# A nanobody against a Bacteroidota zinc ribbon protein

A phenylalanine on one of the target's helices is the landmark of this site, with side chains from both CDR2 and CDR3 of the starting nanobody gathered around it. The target is a putative zinc ribbon domain-containing protein from unclassified Bacteroidota, and the sequence used may be a single domain of it.

Target: MEKQICQSCGITLTEENKGLNADKSQNEEYCHYCFNYGEFTEPKMTLDLQIKKLSEMAISNFNLSEDEALTMAKKTLPKLKRWQH

Starting nanobody: QVQLVESVGGLVQPGDSLRLSCAASGPTDDVAAYAWFRQVPGKEREFVSHILWNGKTAYADSVEGRFTISRDSAKRTVYLQMNTLAPEDTAAYYCAAKYNVYQSPRDPANVDSWGQGTLVTVSS

Folding the sequences together gives this model.
Amino acid sequence: MEKQICQSCGITLTEENKGLNADKSQNEEYCHYCFNYGEFTEPKMTLDLQIKKLSEMAISNFNLSEDEALTMAKKTLPKLKRWQH
Amino acid sequence: QVQLVESVGGLVQPGDSLRLSCAASGPTDDVAAYAWFRQVPGKEREFVSHILWNGKTAYADSVEGRFTISRDSAKRTVYLQMNTLAPEDTAAYYCAAKYNVYQSPRDPANVDSWGQGTLVTVSS
């Protein structure tokens, strides 16, 4: 069984962390931190700011250097649906 | 997605060593971390070790100093060297892959791909 990832921030989607569509059904593409009731929670977020935000989390959680965290975020986040336009 | 296949485990005596391997195929360039988890029947899968794309490693306290995770990128293979095995190390061992470093590496819910598992038995 393949797991899905949030197309905004890249975390693994679970039954508990999926965002909600406008009709309150579960969204299958975005987590609830990024997407709520049919809208992005941070609609002015940019790819560059998301890279910075998630790099800080990777540094904090995995003890990565800034360069290592930025390298991973710059490789992975642009491939996500939200950022491909 | 990344496919993971573990080597055959085994039955060993306390104090013995055993090396597990995990062959990865598919889009391995997308993997941020490989990990090993283990599961005793009736319990949840528990974190054993991980290795990040840049070579950094971490270990559960119960195995640190005895187990070593390593990786051969050319062979797309991850290894777990298990030394000084004890009966409490008896479990099904699972290879795992993660695509992100933004969620706790120790929670099995955050794993993106699993191998089928391999049994390691250390006699008591």

All structures and binding effects here are computed predictions, and none is an experimental result. Residues are numbered sequentially along each chain, without an antibody numbering scheme.

The phenylalanine is target F62, which meets binder H50, L52, V101 and P105. It belongs to a largely hydrophobic surface that includes L54, A58, L64 and M72, with E68 at the rim. Next to this lies the target's N-terminal loop, where G10, I11 and T12 engage CDR3. Mutations are always in the binder, and each variant is compared with the parent sequence, meaning the most favorable design up to that point.

## The CDR1 edge, CDR2 and the middle of CDR3

Together, D29Y in CDR1 and H50Q in CDR2 are expected to hurt. In the parent sequence, the backbone of D29 hydrogen bonds to target K75, and H50 rests against target F62. The variant cannot be placed reliably on the target. Trading the histidine ring for a flexible amide may weaken the cover over F62, but either mutation could be responsible, and neither is kept.

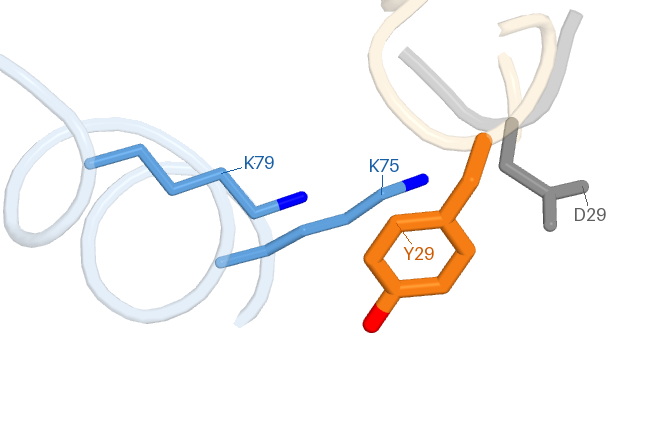
D29Y near target K75 and K79, with the old side chain in gray, the new one in orange and target residues in blue. Throughout, dashed lines are the polar contacts of just the one model drawn; the text goes by what most predictions agree on, which may be fewer bonds.

S104D, in CDR3, is expected to make little difference. The serine has no stable contact with the target, and the aspartate only grazes target N61. The new charge finds no evident partner, and the parent sequence stays as it is.

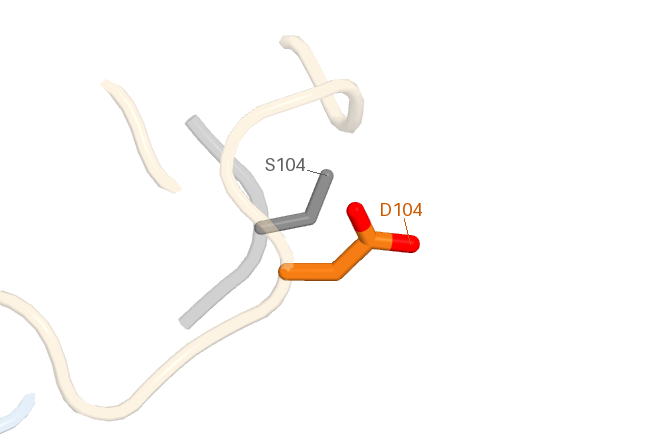
S104D, with no target residue near enough to be drawn.

The CDR3 mutation N100K is expected to hurt. Asparagine hydrogen bonds to the backbone of target G10, whereas the lysine variant has no dependable binding mode. A short, neutral amide probably fits against this loop better than a long, charged chain. N100 stays.

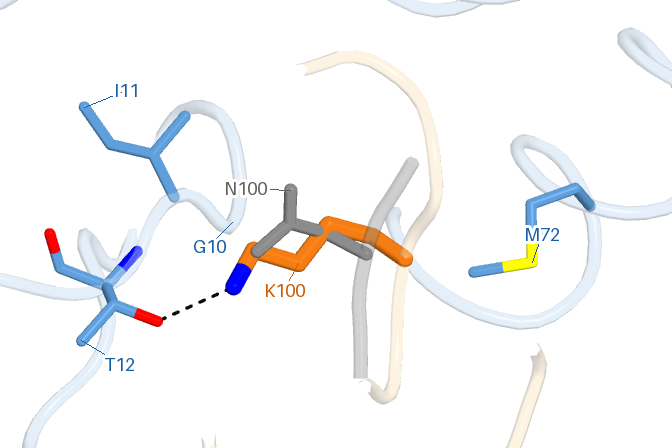
N100K beside target G10, I11, T12 and M72.

R106Y, also in CDR3, is expected to help. Neither arginine nor tyrosine holds a steady contact with the target, although binder V101 now reaches target L64. The effect may come indirectly, through the shape or charge of the loop, since no contact at 106 accounts for it. Y106 enters the parent sequence.

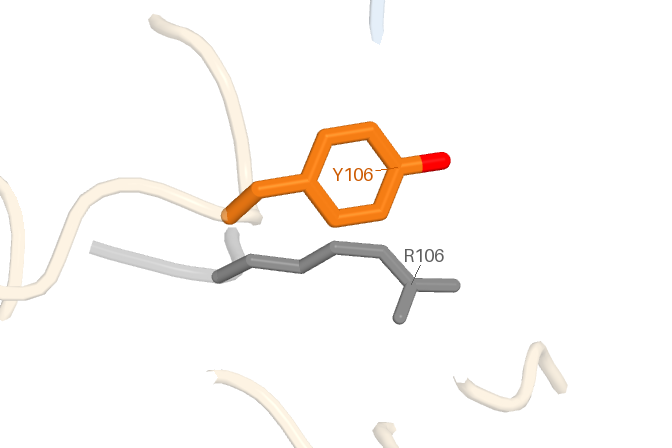
R106Y, with no target residue in drawing range.

Made again with Y106 present, S104D is expected to hurt. Serine and aspartate both just brush target N61, but the backbone hydrogen bond from binder N110 to target T12 disappears. The same mutation was neutral earlier, so its cost seems to depend on the surrounding loop. The serine is retained.

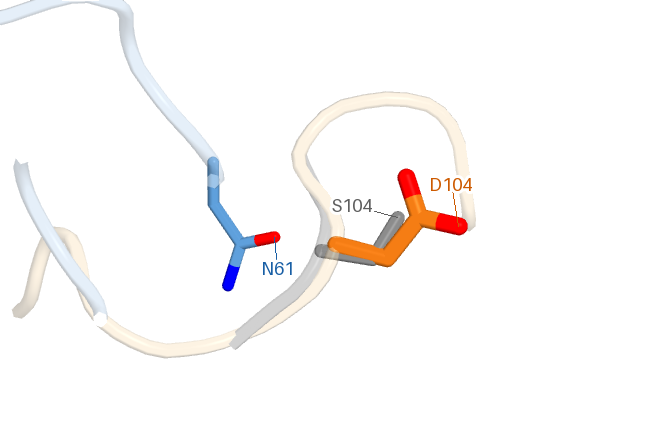
S104D next to target N61.

Combining Y102D and N110Q in CDR3 is expected to hurt badly. Y102 lies against target L54 and A58, hydrogen bonds to T76, and bonds through its backbone to N61. N110 uses its backbone to bind target T12. With both replaced, the complex is too uncertain to interpret. Putting a small carboxylate where an aromatic ring covers nonpolar surface is the likelier cause, though the pair does not separate the effects. Both mutations are dropped.

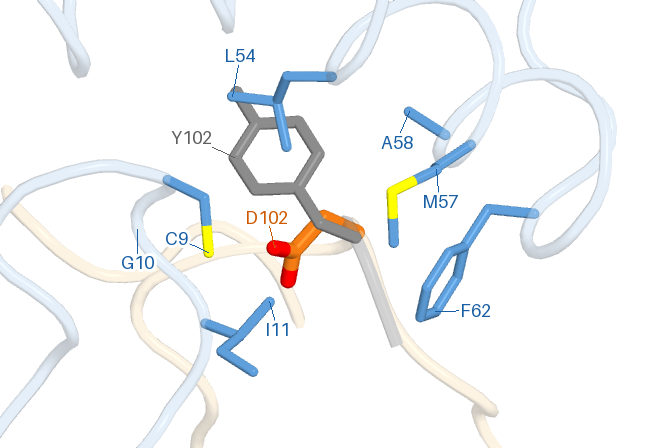
Y102D among target C9, G10, I11, L54, M57, A58 and F62.

## The E68 rim and the approach to T12

In CDR2, K56N is expected to hurt. The lysine forms a salt bridge with target E68 and a hydrogen bond to the backbone of N63. Asparagine, shorter and uncharged, only skims L64 and E68. CDR3 shifts too: V111 gains a backbone bond to target K3, while N100, V101 and N110 lose contacts with target G10, L64 and T12, respectively. This rim appears to need the reach and charge of lysine, which remains.

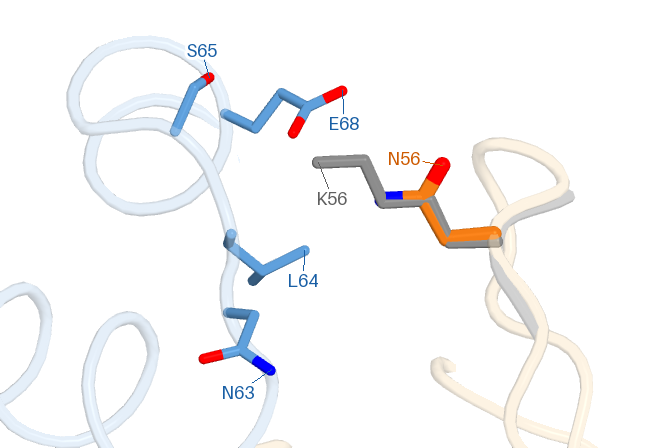
K56N facing target N63, L64, S65 and E68.

The CDR3 pair Y99L and N100V is expected to hurt. Y99 has no consistent contact here, and leucine makes only a marginal one with target T76. Valine at 100 leans on T76 but gives up the asparagine's hydrogen bond and packing with G10, and binder V101 slips off target A58 and L64. As with N100K, losing the amide is a plausible cause, although Y99L may contribute. The parent sequence is unchanged.

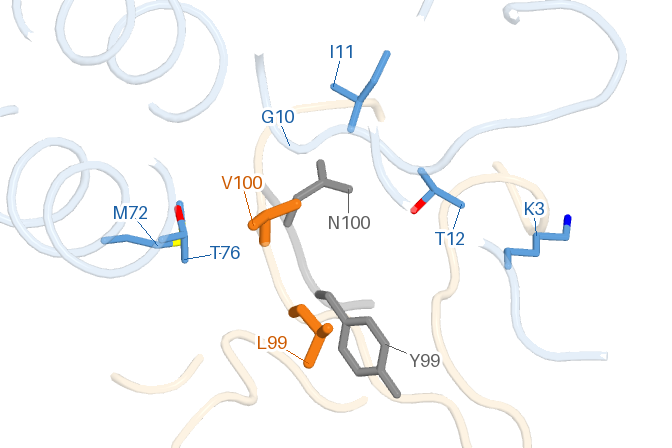
Y99L and N100V with target K3, G10, I11, T12, M72 and T76.

A33V in CDR1 is expected to help. Alanine makes no lasting contact, while valine reaches target F62. Its additional methyl groups probably fill space beside the ring without bringing in a polar group that needs a partner. V33 is carried forward.

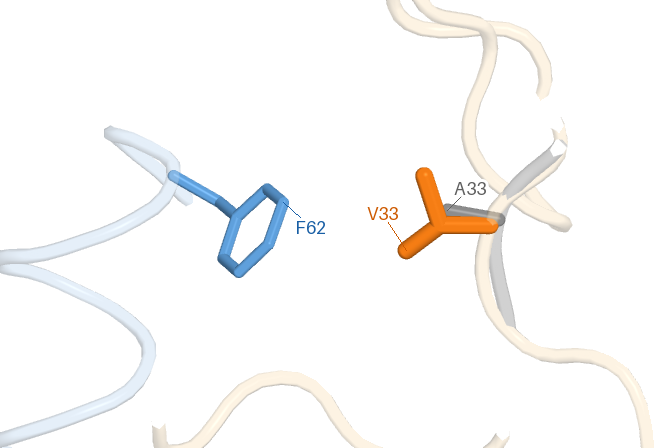
A33V beside target F62.

Little change is expected from D112T, near the end of CDR3. Aspartate sits against target T12 and hydrogen bonds to it. Threonine keeps the bond, loses the packing and pairs its backbone with that of target K3. Elsewhere, binder D29, A32 and W53 gain contacts with target K75, M72 and E68, respectively, while Y102 loses its bond to T76. These changes bring no net advantage, and the mutation is not adopted.

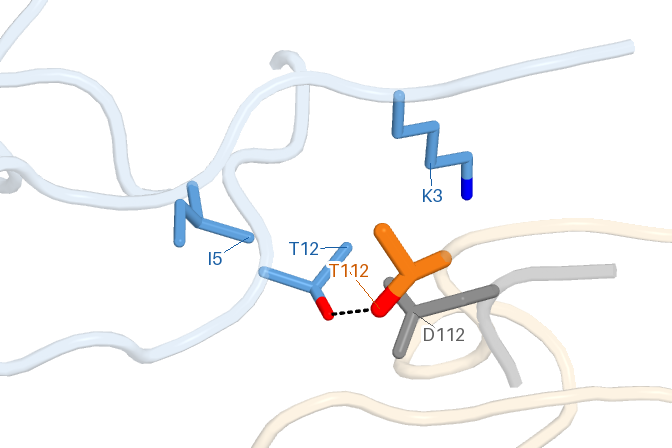
D112T near target K3, I5 and T12.

## Around I11 and F62

Q103E in CDR3 is expected to hurt. Glutamine and glutamate both lie against target I11 and hydrogen bond to the backbone of T12, so the contacts do not explain the difference. One possibility is that a carboxylate costs more than a neutral amide to remove from water beside I11. Q103 is kept.

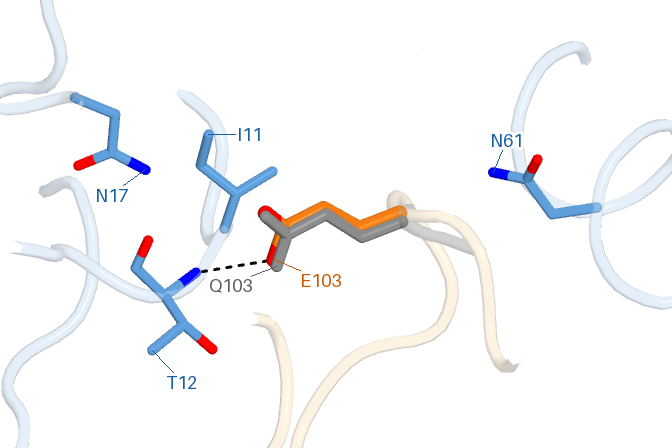
Q103E with target I11, T12, N17 and N61.

Further along CDR3, P105E is expected to hurt. Proline nestles against target N61 and F62, and glutamate retains only F62, although binder W53 gains contact with target E68. The mutation places a charge beside an aromatic ring and removes proline's restraint on the loop, and either could matter. The proline stays.

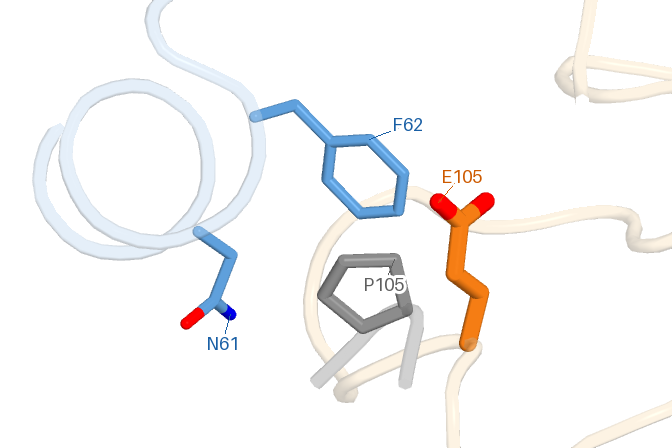
P105E against target N61 and F62.

Back in CDR1, V33H is expected to hurt. Histidine still contacts target F62, as valine does, and binder Y102 loses its bond to target T76. That bond also disappears in the neutral D112T variant, so it is a weak explanation. More likely, a larger and more polar ring fits this space less well, and valine remains.

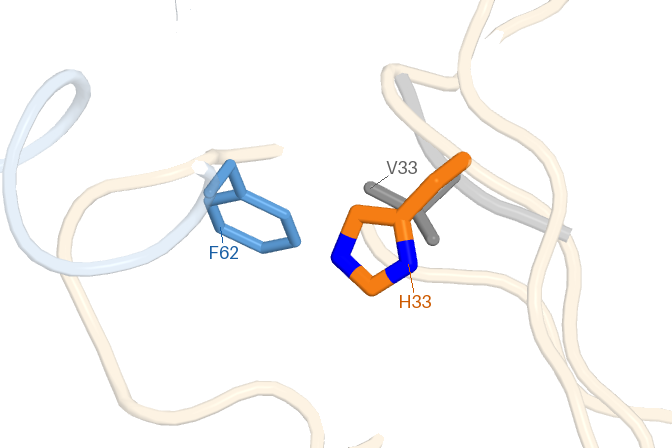
V33H next to target F62.

V101F in CDR3 is expected to hurt severely. Valine tucks against target A58 and F62, and with phenylalanine no convincing arrangement of the complex emerges. Both side chains are hydrophobic, which points to size or shape: the recess between the helices probably cannot take the ring. The variant is discarded.

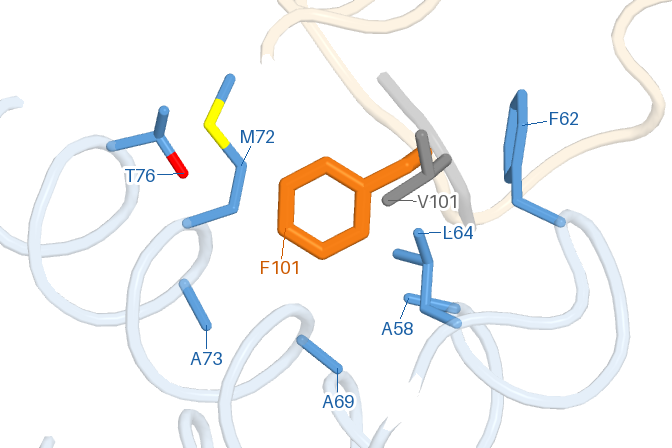
V101F surrounded by target A58, F62, L64, A69, M72, A73 and T76.

For Q103A, the expectation is that it hurts greatly. Alanine loses glutamine's packing with target I11 and its bond to the T12 backbone, leaving only faint contact with N61 and F62. Binder D112 also stops packing against T12. Glutamate, which keeps the glutamine's contacts, costs less, suggesting that length and hydrogen bonding matter here as well as neutrality. Glutamine remains in the parent sequence.

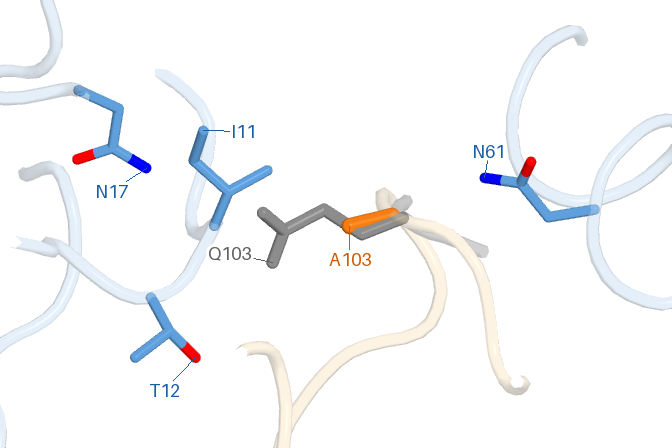
Q103A near target I11, T12, N17 and N61.

## The target's N-terminus and the flanks of the site

D29N in CDR1 with D112N in CDR3 is expected to help. Position 29 is only in glancing contact with target K75 before and after. N112 keeps the hydrogen bond to target T12, pairs backbone to backbone with K3, and also bonds to the K3 backbone through its side chain. Binder Y99 now hydrogen bonds to target E2 and lies against I5, W53 gains contact with E68, and Y102 loses its bond to T76.

Unlike aspartate, asparagine can donate a hydrogen bond, and its side-chain link to K3 is something threonine did not make. That makes N112 a plausible source of the gain, but neither mutation is tested alone. Both join the parent sequence.

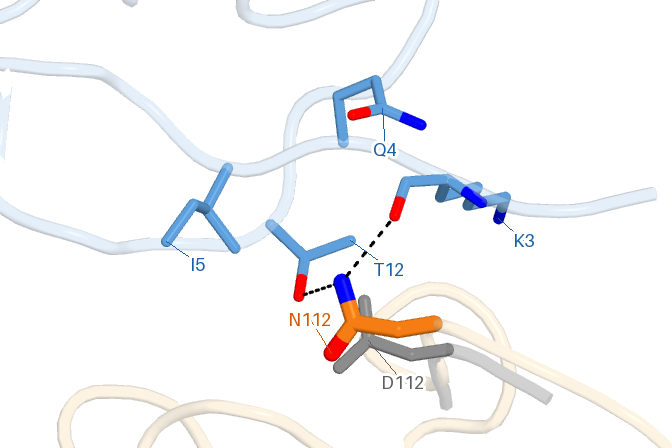
D112N alongside target K3, Q4, I5 and T12.

N110R in CDR3 is expected to hurt. The backbone hydrogen bond to target T12 is present with either residue, and the arginine side chain gains no partner. The contacts leave the penalty unexplained, and N110 is retained.

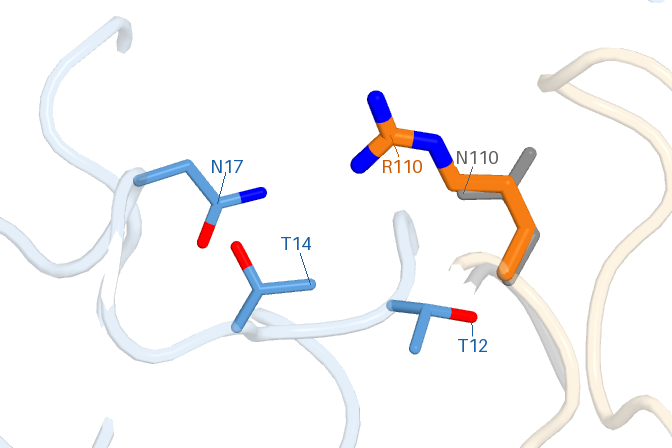
N110R near target T12, T14 and N17.

When P105I and S113E are made together in CDR3, they are expected to hurt. Isoleucine preserves proline's contact with target F62, while glutamate loses serine's light touch on target E2. Binder Y102 regains its bond to T76, but Y99 lets go of E2 and I5, and N112 loses its backbone pairing with K3. Repulsion between E113 and target E2 could loosen this edge, or the loop may miss the stiffness of proline. The causes cannot be separated, and neither mutation is kept.

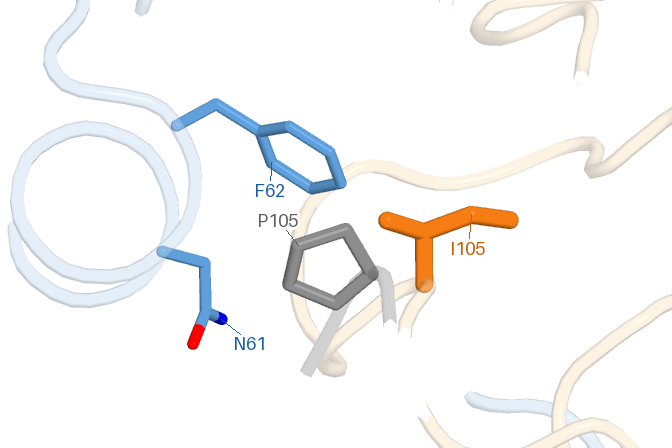
P105I beside target N61 and F62.

N54P in CDR2 is expected to help. The asparagine's hydrogen bond to target E68 is lost, and proline has no persistent contact of its own. However, binder K56 now lies against target L64, and V101 reaches M72. Proline may hold the CDR2 turn in a shape that seats the binder better, outweighing a bond at the rim. P54 is adopted.

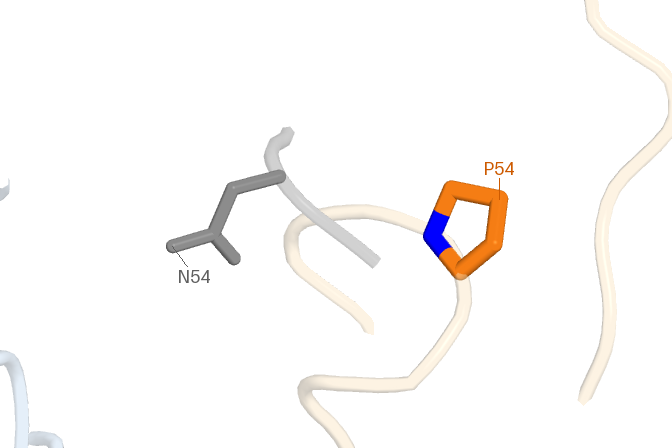
N54P, with the old binder overlaid on the new pose and no target residue close enough to be drawn.

## What this target wants

The best design overall carries D29N, A33V, N54P, R106Y and D112N. It is predicted to bind far better than the starting nanobody, and its interface is modelled with confidence.

Final nanobody: QVQLVESVGGLVQPGDSLRLSCAASGPTNDVAVYAWFRQVPGKEREFVSHILWPGKTAYADSVEGRFTISRDSAKRTVYLQMNTLAPEDTAAYYCAAKYNVYQSPYDPANVNSWGQGTLVTVSS

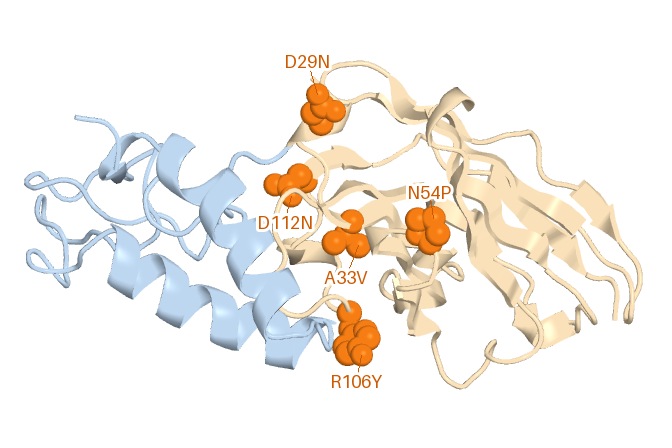
The whole final complex, with the target in pale blue, the binder in pale orange and side chains that differ from the start as orange spheres.

On the helical surface, the predictions favor closely fitted hydrophobic side chains. Binder V33, H50, L52, V101 and P105 surround target F62, with valine preferred to alanine or histidine at 33 and strongly preferred to phenylalanine at 101. Binder Y102 covers target L54 and A58, and W53 covers L64 and M72. At the rim, a long, positive side chain at binder 56 suits target E68 and the backbone of N63.

Along the N-terminal loop, they favor neutral amides that can bond to the target's backbone: binder N100 for G10, Q103 for T12 and N112 for K3, the last supported by a paired mutation. Binder Y99 extends this edge to target E2 and I5. Tyrosine at 106 and proline at 54 are also favored, apparently through indirect effects.

The predictions argue against extra bulk at binder 101, a shortened side chain at 103, loss of the lysine at 56, and new charges in CDR3, whether positive at 100 and 110 or negative at 103, 105 and, with Y106 present, 104.